Engineer: The target is a trafficking protein particle complex subunit from Heterotrichida, possibly just one domain of it, and the binder is an 84-residue helical minibinder.

Target sequence: MVYEFYIFNNVGNCLFYLNLRGTTPEKNPQDKQKLIFGMMHTMKSMCRKFSPQPISVSPFTSYVTDAYKLHILETSSGLNFVMFTHPDMMDQTHSLKWIYSTIYCTFVIRNPFYEPKKPITSVVFKQKLEEYLLTLAR

Starting binder: MSRSERRRRRLERRMEELIELKDDFKEMFRLQSRLFDDMIDDERRDREESRELKDLKRFFKDVAEDLMEEIERALRELRRELNR

Here is the predicted structure of the unmutated complex.
Amino acid sequence: MVYEFYIFNNVGNCLFYLNLRGTTPEKNPQDKQKLIFGMMHTMKSMCRKFSPQPISVSPFTSYVTDAYKLHILETSSGLNFVMFTHPDMMDQTHSLKWIYSTIYCTFVIRNPFYEPKKPITSVVFKQKLEEYLLTLAR
Amino acid sequence: MSRSERRRRRLERRMEELIELKDDFKEMFRLQSRLFDDMIDDERRDREESRELKDLKRFFKDVAEDLMEEIERALRELRRELNR
């Protein structure tokens, strides 16, 4: 089951947030978003420095604990697509690439009213993304 | 400089890099943990929001501990190589 989904730009601004757990609306989601980006950025930086392979792009892409599984796709344009799921969920690299290449490109990039670097407010994007995430098993 | 001396220098340099990485990561994680605690203690948050932040803090703590253990394991291997 997919719990939460985020899109961050390369400076840490959250462009899109979706909570699929059915929790009550959050009063201050921006604080949680900042913490997630900060920790994700720290983990990615550490993994790059720990690896002796600076040319290859082997970015931190997933991590699992008892509570969550974290899945990350960093696009060539510097966006970070972040998904939190149940720990038992399979690798979601293909799903994240599909979301970027198909849903994001179709309903955000090709939307002539979208302003780059601004929050994504498209209702169609949200609907299509939510439909897709709900199809991902368990 | 001999082949044995170049090998020893490479291993020592890598150990220094990993020790520095470990120290830098500990400091960054300590700072991030303080931000979590400040947000958990914010009086404007209800109990569910505080619980969710505590769960996230625990998640990232588990990640940090695993990554630190990976660095420690690599340091132990380098120490063994220096003693061969």

Where does it sit?

Analyst: Along a largely hydrophobic helical stretch of the target, from D31 to F50, and on neighboring strands and loops around Y63 and Y68. All structures and outcomes here are computed by a model, and none is measured.

Engineer: The first variant swaps L to S at position 35 and F to Q at position 36. How does it do?

Analyst: It comes out far behind the start in the prediction. Binder F36 rests against target L35 and M39, whereas glutamine only grazes the target, and serine at 35 makes no lasting contact. Polar groups probably suit this greasy patch poorly, though the two effects can't be separated.

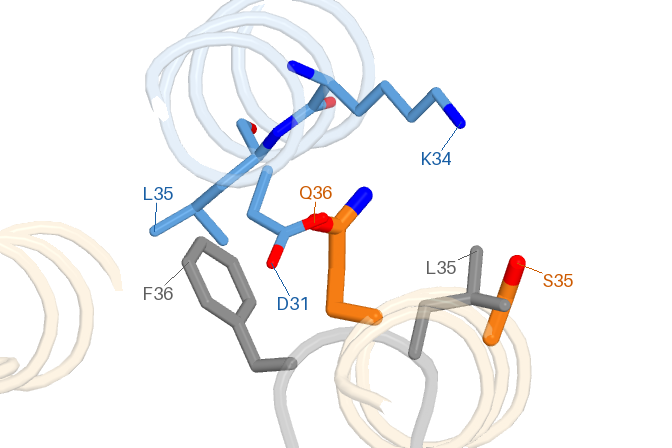
F to Q at 36 and L to S at 35 near target D31, K34 and L35, with the old binder laid onto the new pose, old side chains gray, new ones orange and target residues blue. Here and below, any dashes link polar atoms that lie close in one sampled model; the text follows the consensus of the predictions, so the two can differ.

Engineer: What about F to L at position 25?

Analyst: That falls behind in the prediction. The ring spans target T42 and M46, while leucine reaches only M46. Other binder phenylalanines lose contacts too, so the larger side chain may help seat its neighbors.

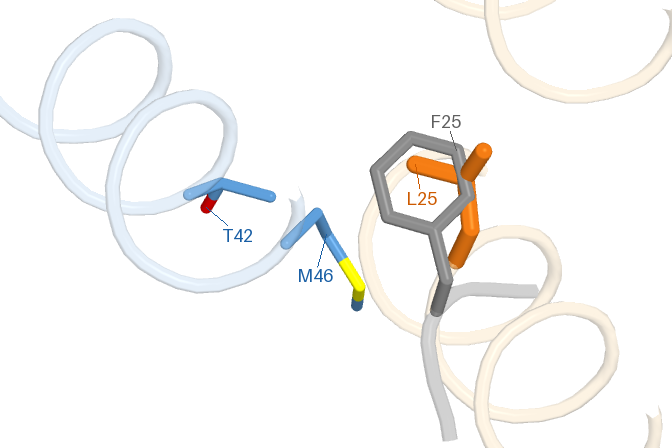
F to L at 25, with target T42 and M46.

Engineer: And L to W at position 21?

Analyst: Far behind, with no reliable pose predicted. The leucine nestles among target M46, K49 and F50, where an indole is plausibly too bulky.

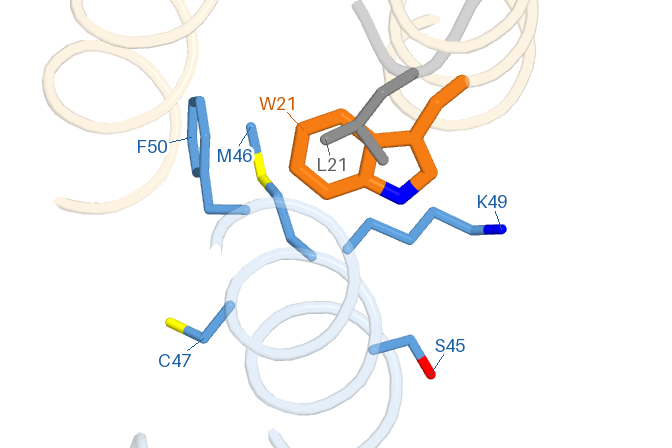
L to W at 21, with target M46, K49 and F50.

Engineer: Next is E to Y at position 49 with F to Q at position 59.

Analyst: The pair lands far behind, and the model cannot place the binder with confidence. Binder E49 had hydrogen-bonded to the target's K27 backbone, and F59 had packed against target T65, Y68, L70 and F84. Removing that ring from its hydrophobic pocket is the likelier cause, but neither swap is tested alone.

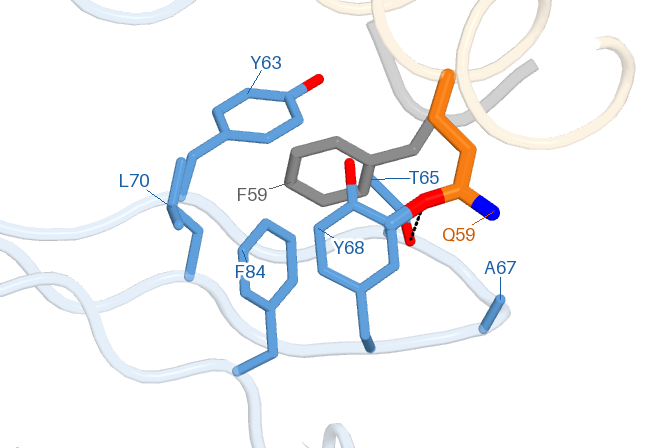
F to Q at 59, with target T65, Y68, L70 and F84.

Engineer: How does D to R at position 55 fare?

Analyst: It comes out ahead in the prediction and becomes the running best. Aspartate hardly reaches target Y68, while arginine lies against it. That packing seems to outweigh a nearby like charge, target R21.

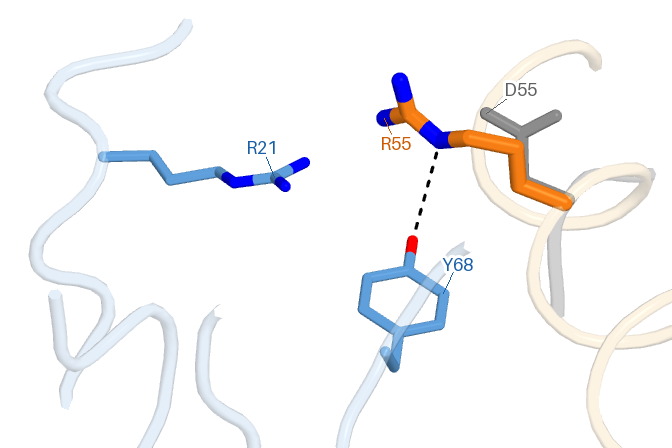
D to R at 55, with target R21 and Y68.

Engineer: Then D to R at position 42 with V to I at position 63?

Analyst: Ahead again, so both carry forward. Isoleucine keeps valine's contacts with target M43 and Y63 and adds target F60, suggesting room for more hydrophobic bulk. Neither residue at 42 has a stable contact here, but salt bridges shift elsewhere, so the credit stays with the pair.

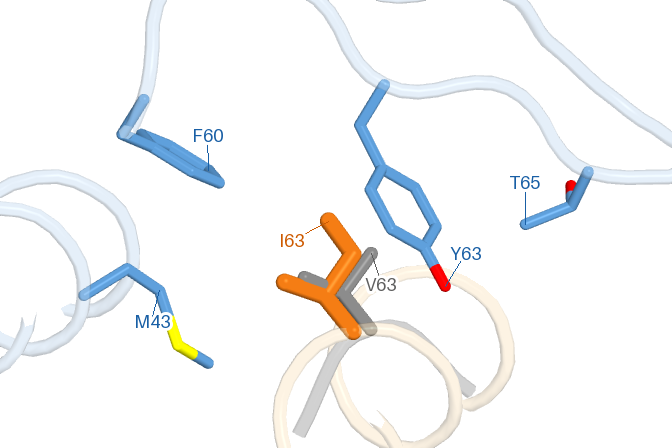
V to I at 63, with target M43, F60 and Y63.

Engineer: What does I to V at position 71 do?

Analyst: It comes out level, and the running best keeps isoleucine. Both side chains touch target M46 and F50, so the extra carbon appears dispensable.

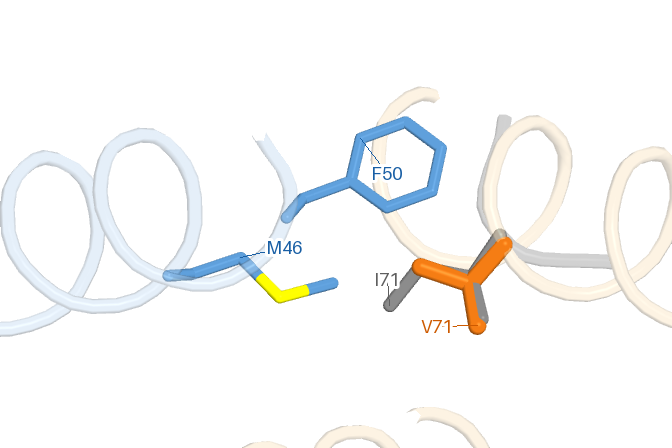
I to V at 71, with target M46 and F50.

Engineer: And R to Y at position 55 with D to W at position 66?

Analyst: The prediction puts that far behind, without a trustworthy pose. It replaces both the arginine lying on target Y68 and the aspartate that hydrogen-bonds to target Y63. Either loss, or crowding by the new rings, could be responsible.

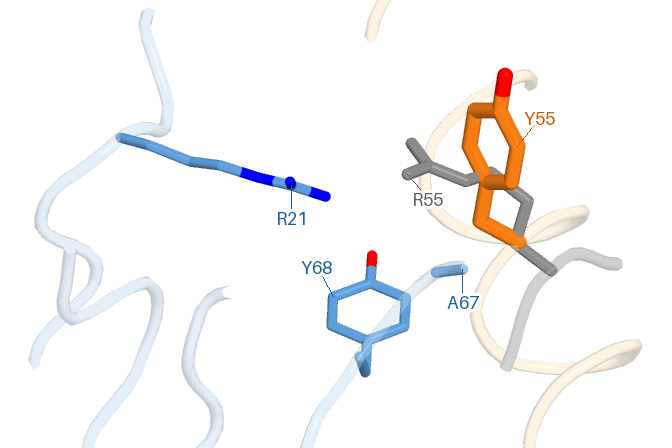
R to Y at 55, with target R21, A67 and Y68.

Engineer: What of E to D at position 49 with A to F at position 64?

Analyst: This variant trails the running best. Aspartate withdraws from the like charge of target E26, and phenylalanine merely brushes target M43, as alanine did. Binder F60 loses its contact with M43, but the contacts offer no clear explanation.

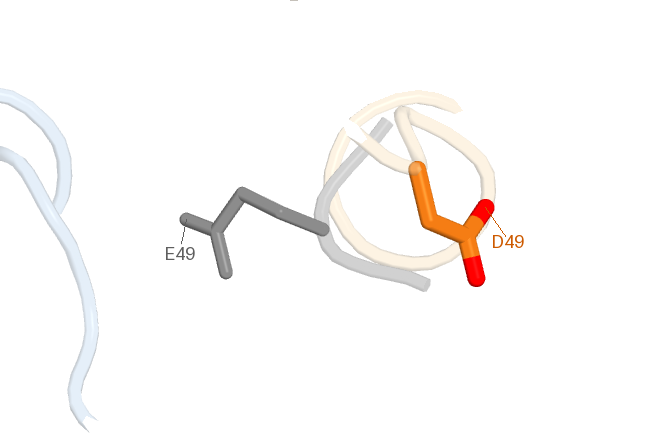
E to D at 49, with the old binder laid onto the new pose and no target residue close enough to draw.

Engineer: Now F to G at position 60 with D to H at position 62.

Analyst: It comes out far behind in the prediction. Binder F60 covers target I36, M39, M40 and M43, and glycine leaves almost none of that packing. Histidine improves on aspartate's faint contacts with target Y63 and T65, so the likelier problem is glycine, which leaves a gap and also tends to weaken helices.

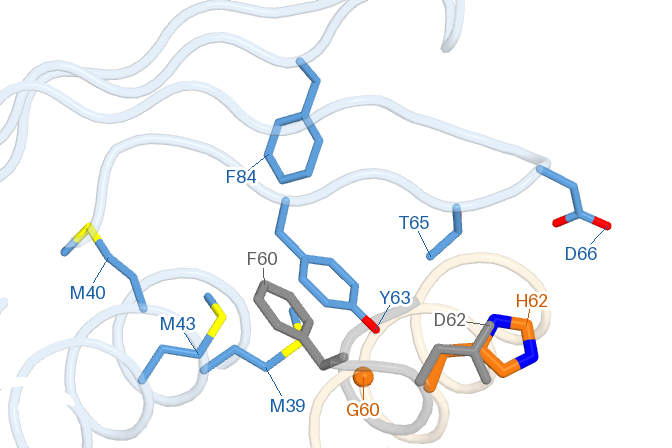
F to G at 60 and D to H at 62, with target M39, M40, M43, Y63 and T65.

Engineer: How about Q to M at position 32?

Analyst: That swap alone drops far behind. Both residues sit against target G38 and M39, and although nearby packing shifts, the contacts don't account for so large a fall. The polar amide may matter.

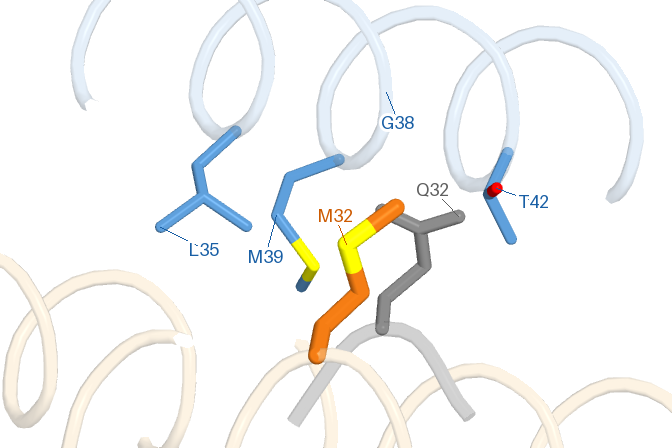
Q to M at 32, with target L35, G38, M39 and T42.

Engineer: And I to W at position 63 with L to F at position 67?

Analyst: Together they come out ahead, giving a new running best. Tryptophan keeps target M43 and Y63, gives up target F60, and adds T42, M46 and a backbone hydrogen bond with Y63. Phenylalanine keeps target M46 and C47 and trades M43 for F50. Broad rings probably fit well against these flexible methionines. Binder Q32 also gains a hydrogen bond to the target's L35 backbone.

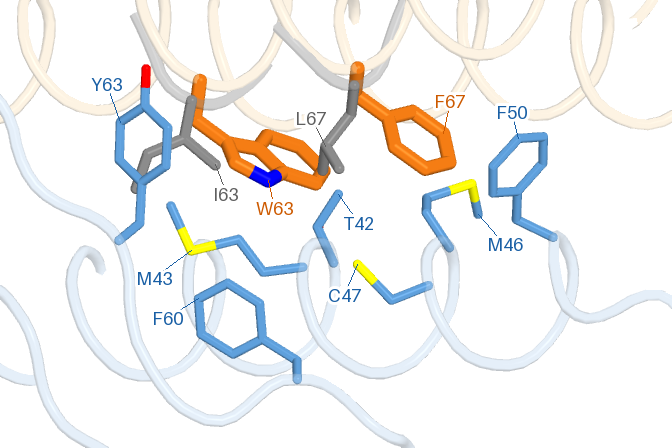
I to W at 63 and L to F at 67, with target T42, M43, M46, C47, F50 and Y63.

Engineer: What happens with I to F at position 71?

Analyst: It ends up behind in the prediction. Either residue touches only target F50, while distant contacts with target K32, K34 and L35 disappear. Since valine was tolerated earlier, the ring may be large enough to nudge the binder out of position.

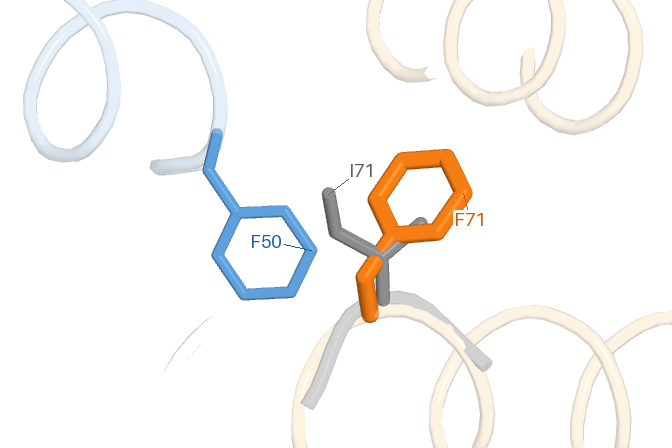
I to F at 71, with target F50.

Engineer: Next, E to K at position 43 with F to M at position 67.

Analyst: The prediction is about even, so neither is kept. Lysine turns a repulsion with target D31 into a salt bridge, but binder R42 loses the bridge it has by now formed there. Methionine holds target M46 and F50 while losing C47. Gains and losses may cancel.

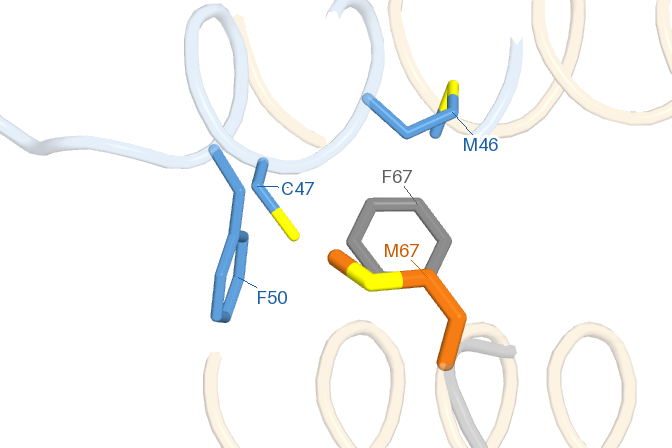
F to M at 67, with target M46, C47 and F50.

Engineer: And D to E at position 62 with E to A at position 70?

Analyst: Level again, leaving the running best unchanged. Glutamate preserves the backbone hydrogen bond with target Y63 and the contact with T65, though it nears the like charge of target D66. Alanine still touches target F50, so the acid at 70 seems unnecessary.

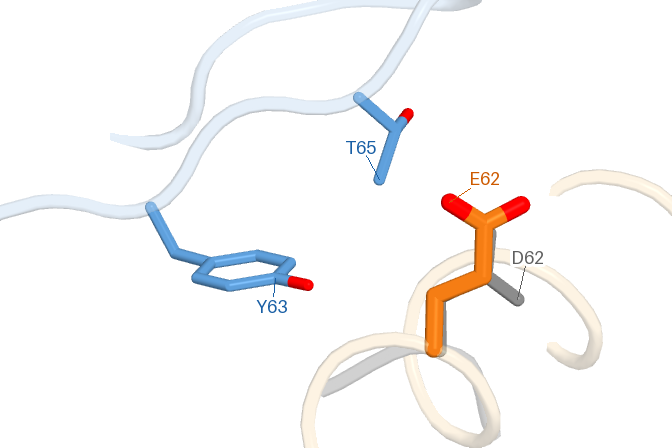
D to E at 62, with target Y63 and T65.

Engineer: What about L to R at position 18 with E to R at position 70?

Analyst: That ties with the running best and is not carried forward. Both positions still lean on target F50. Binder R18 gains a hydrogen bond to that residue's backbone as binder R14 loses its own, which looks like an even exchange.

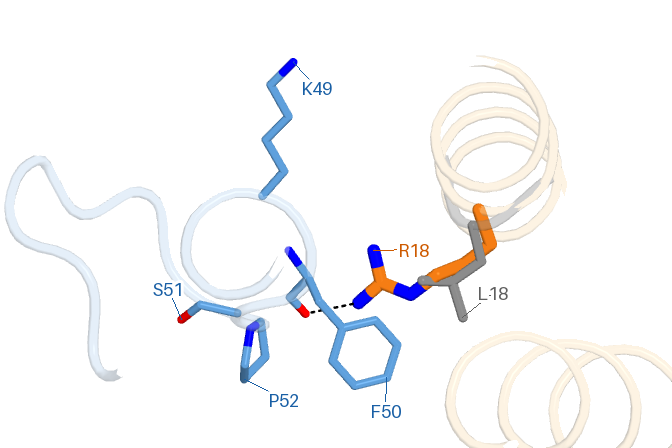
L to R at 18, with target K49, F50, S51 and P52.

Engineer: Then D to L at position 62 with F to I at position 67?

Analyst: It comes out behind. Leucine retains aspartate's contacts, but isoleucine loses target M46 and C47 and only skims F50. Its short, branched shape probably lacks the reach of phenylalanine, methionine or leucine.

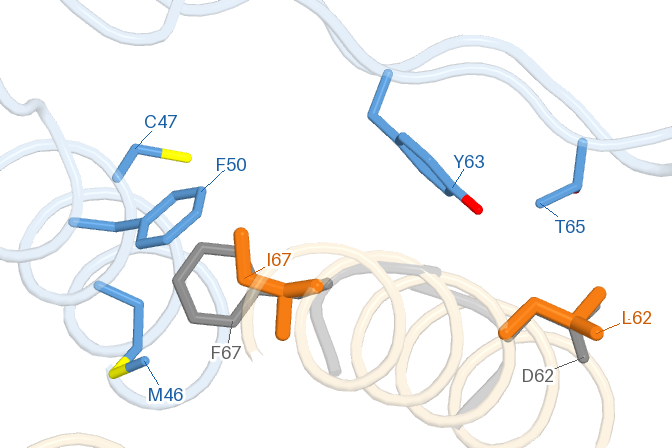
D to L at 62 and F to I at 67, with target M46, C47, F50, Y63 and T65.

Engineer: And D to W at position 62 with F to S at position 67?

Analyst: Those fall far behind in the prediction. Tryptophan keeps target T65 but loses the backbone hydrogen bond with Y63, and serine touches only target M46. A small polar residue likely leaves the patch underfilled, though both swaps may contribute.

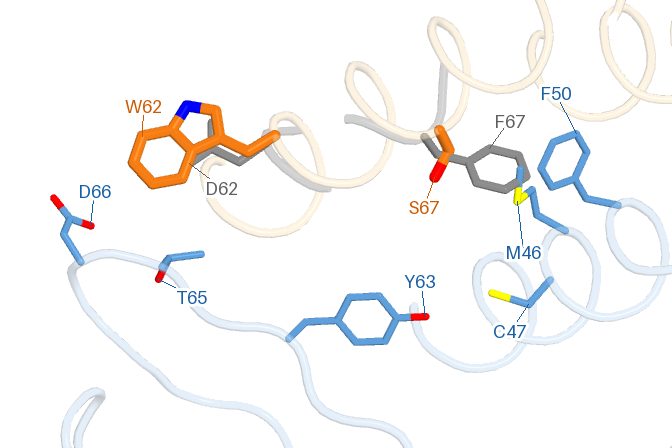
D to W at 62 and F to S at 67, with target M46, C47, F50, Y63 and T65.

Engineer: How does Q to K at position 32 with W to V at position 63 do?

Analyst: It comes out far behind as well. Lysine gives up target G38 and the hydrogen bond to the target's L35 backbone. Valine loses target T42, M46 and the backbone bond with Y63. Either change could be costly.

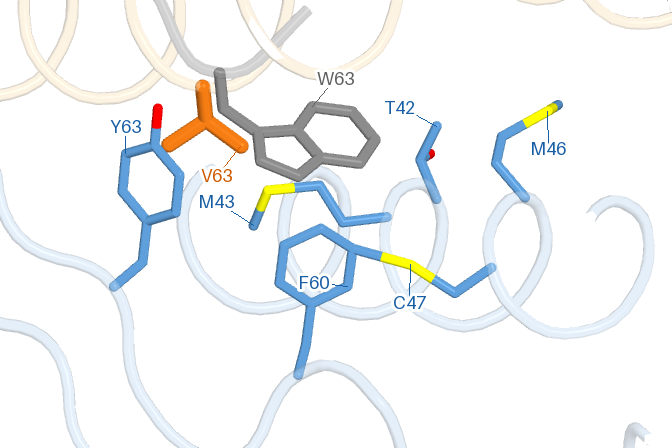
W to V at 63, with target T42, M43, M46 and Y63.

Engineer: Which design is best overall?

Analyst: The one carrying D to R at positions 42 and 55, V to W at position 63 by way of isoleucine, and L to F at position 67. It comes out far ahead of the start in the prediction, with a confidently modelled interface.

Final binder: MSRSERRRRRLERRMEELIELKDDFKEMFRLQSRLFDDMIDRERRDREESRELKRLKRFFKDWAEDFMEEIERALRELRRELNR

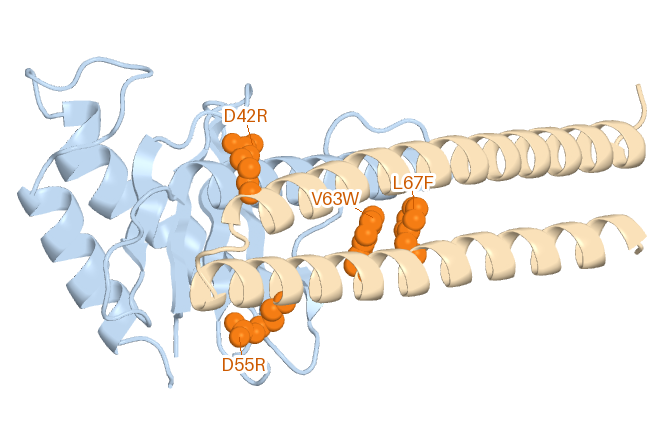
The whole final complex, with the target pale blue, the binder pale orange and side chains that differ from the start as orange spheres.

Engineer: So what does this target want from a binder?

Analyst: The predictions favor broad hydrophobic coverage of the target's M39, M43, M46 and F50 and the pocket beside its Y68. On the binder, that means phenylalanine at 25, 36, 59 and 60, tryptophan at 63, and a far-reaching nonpolar residue such as phenylalanine at 67, though most of that evidence comes from paired swaps. They also favor glutamine at 32, arginine at 55 against target Y68, and modest aliphatic residues at 21 and 71. The binder's hydrogen bonds with target Y63, from positions 62, 63 and 66, look worth preserving, while 18 and 70 appear tolerant. Avoid large rings at 21 and 71, methionine at 32, and small or polar replacements in the aromatic core.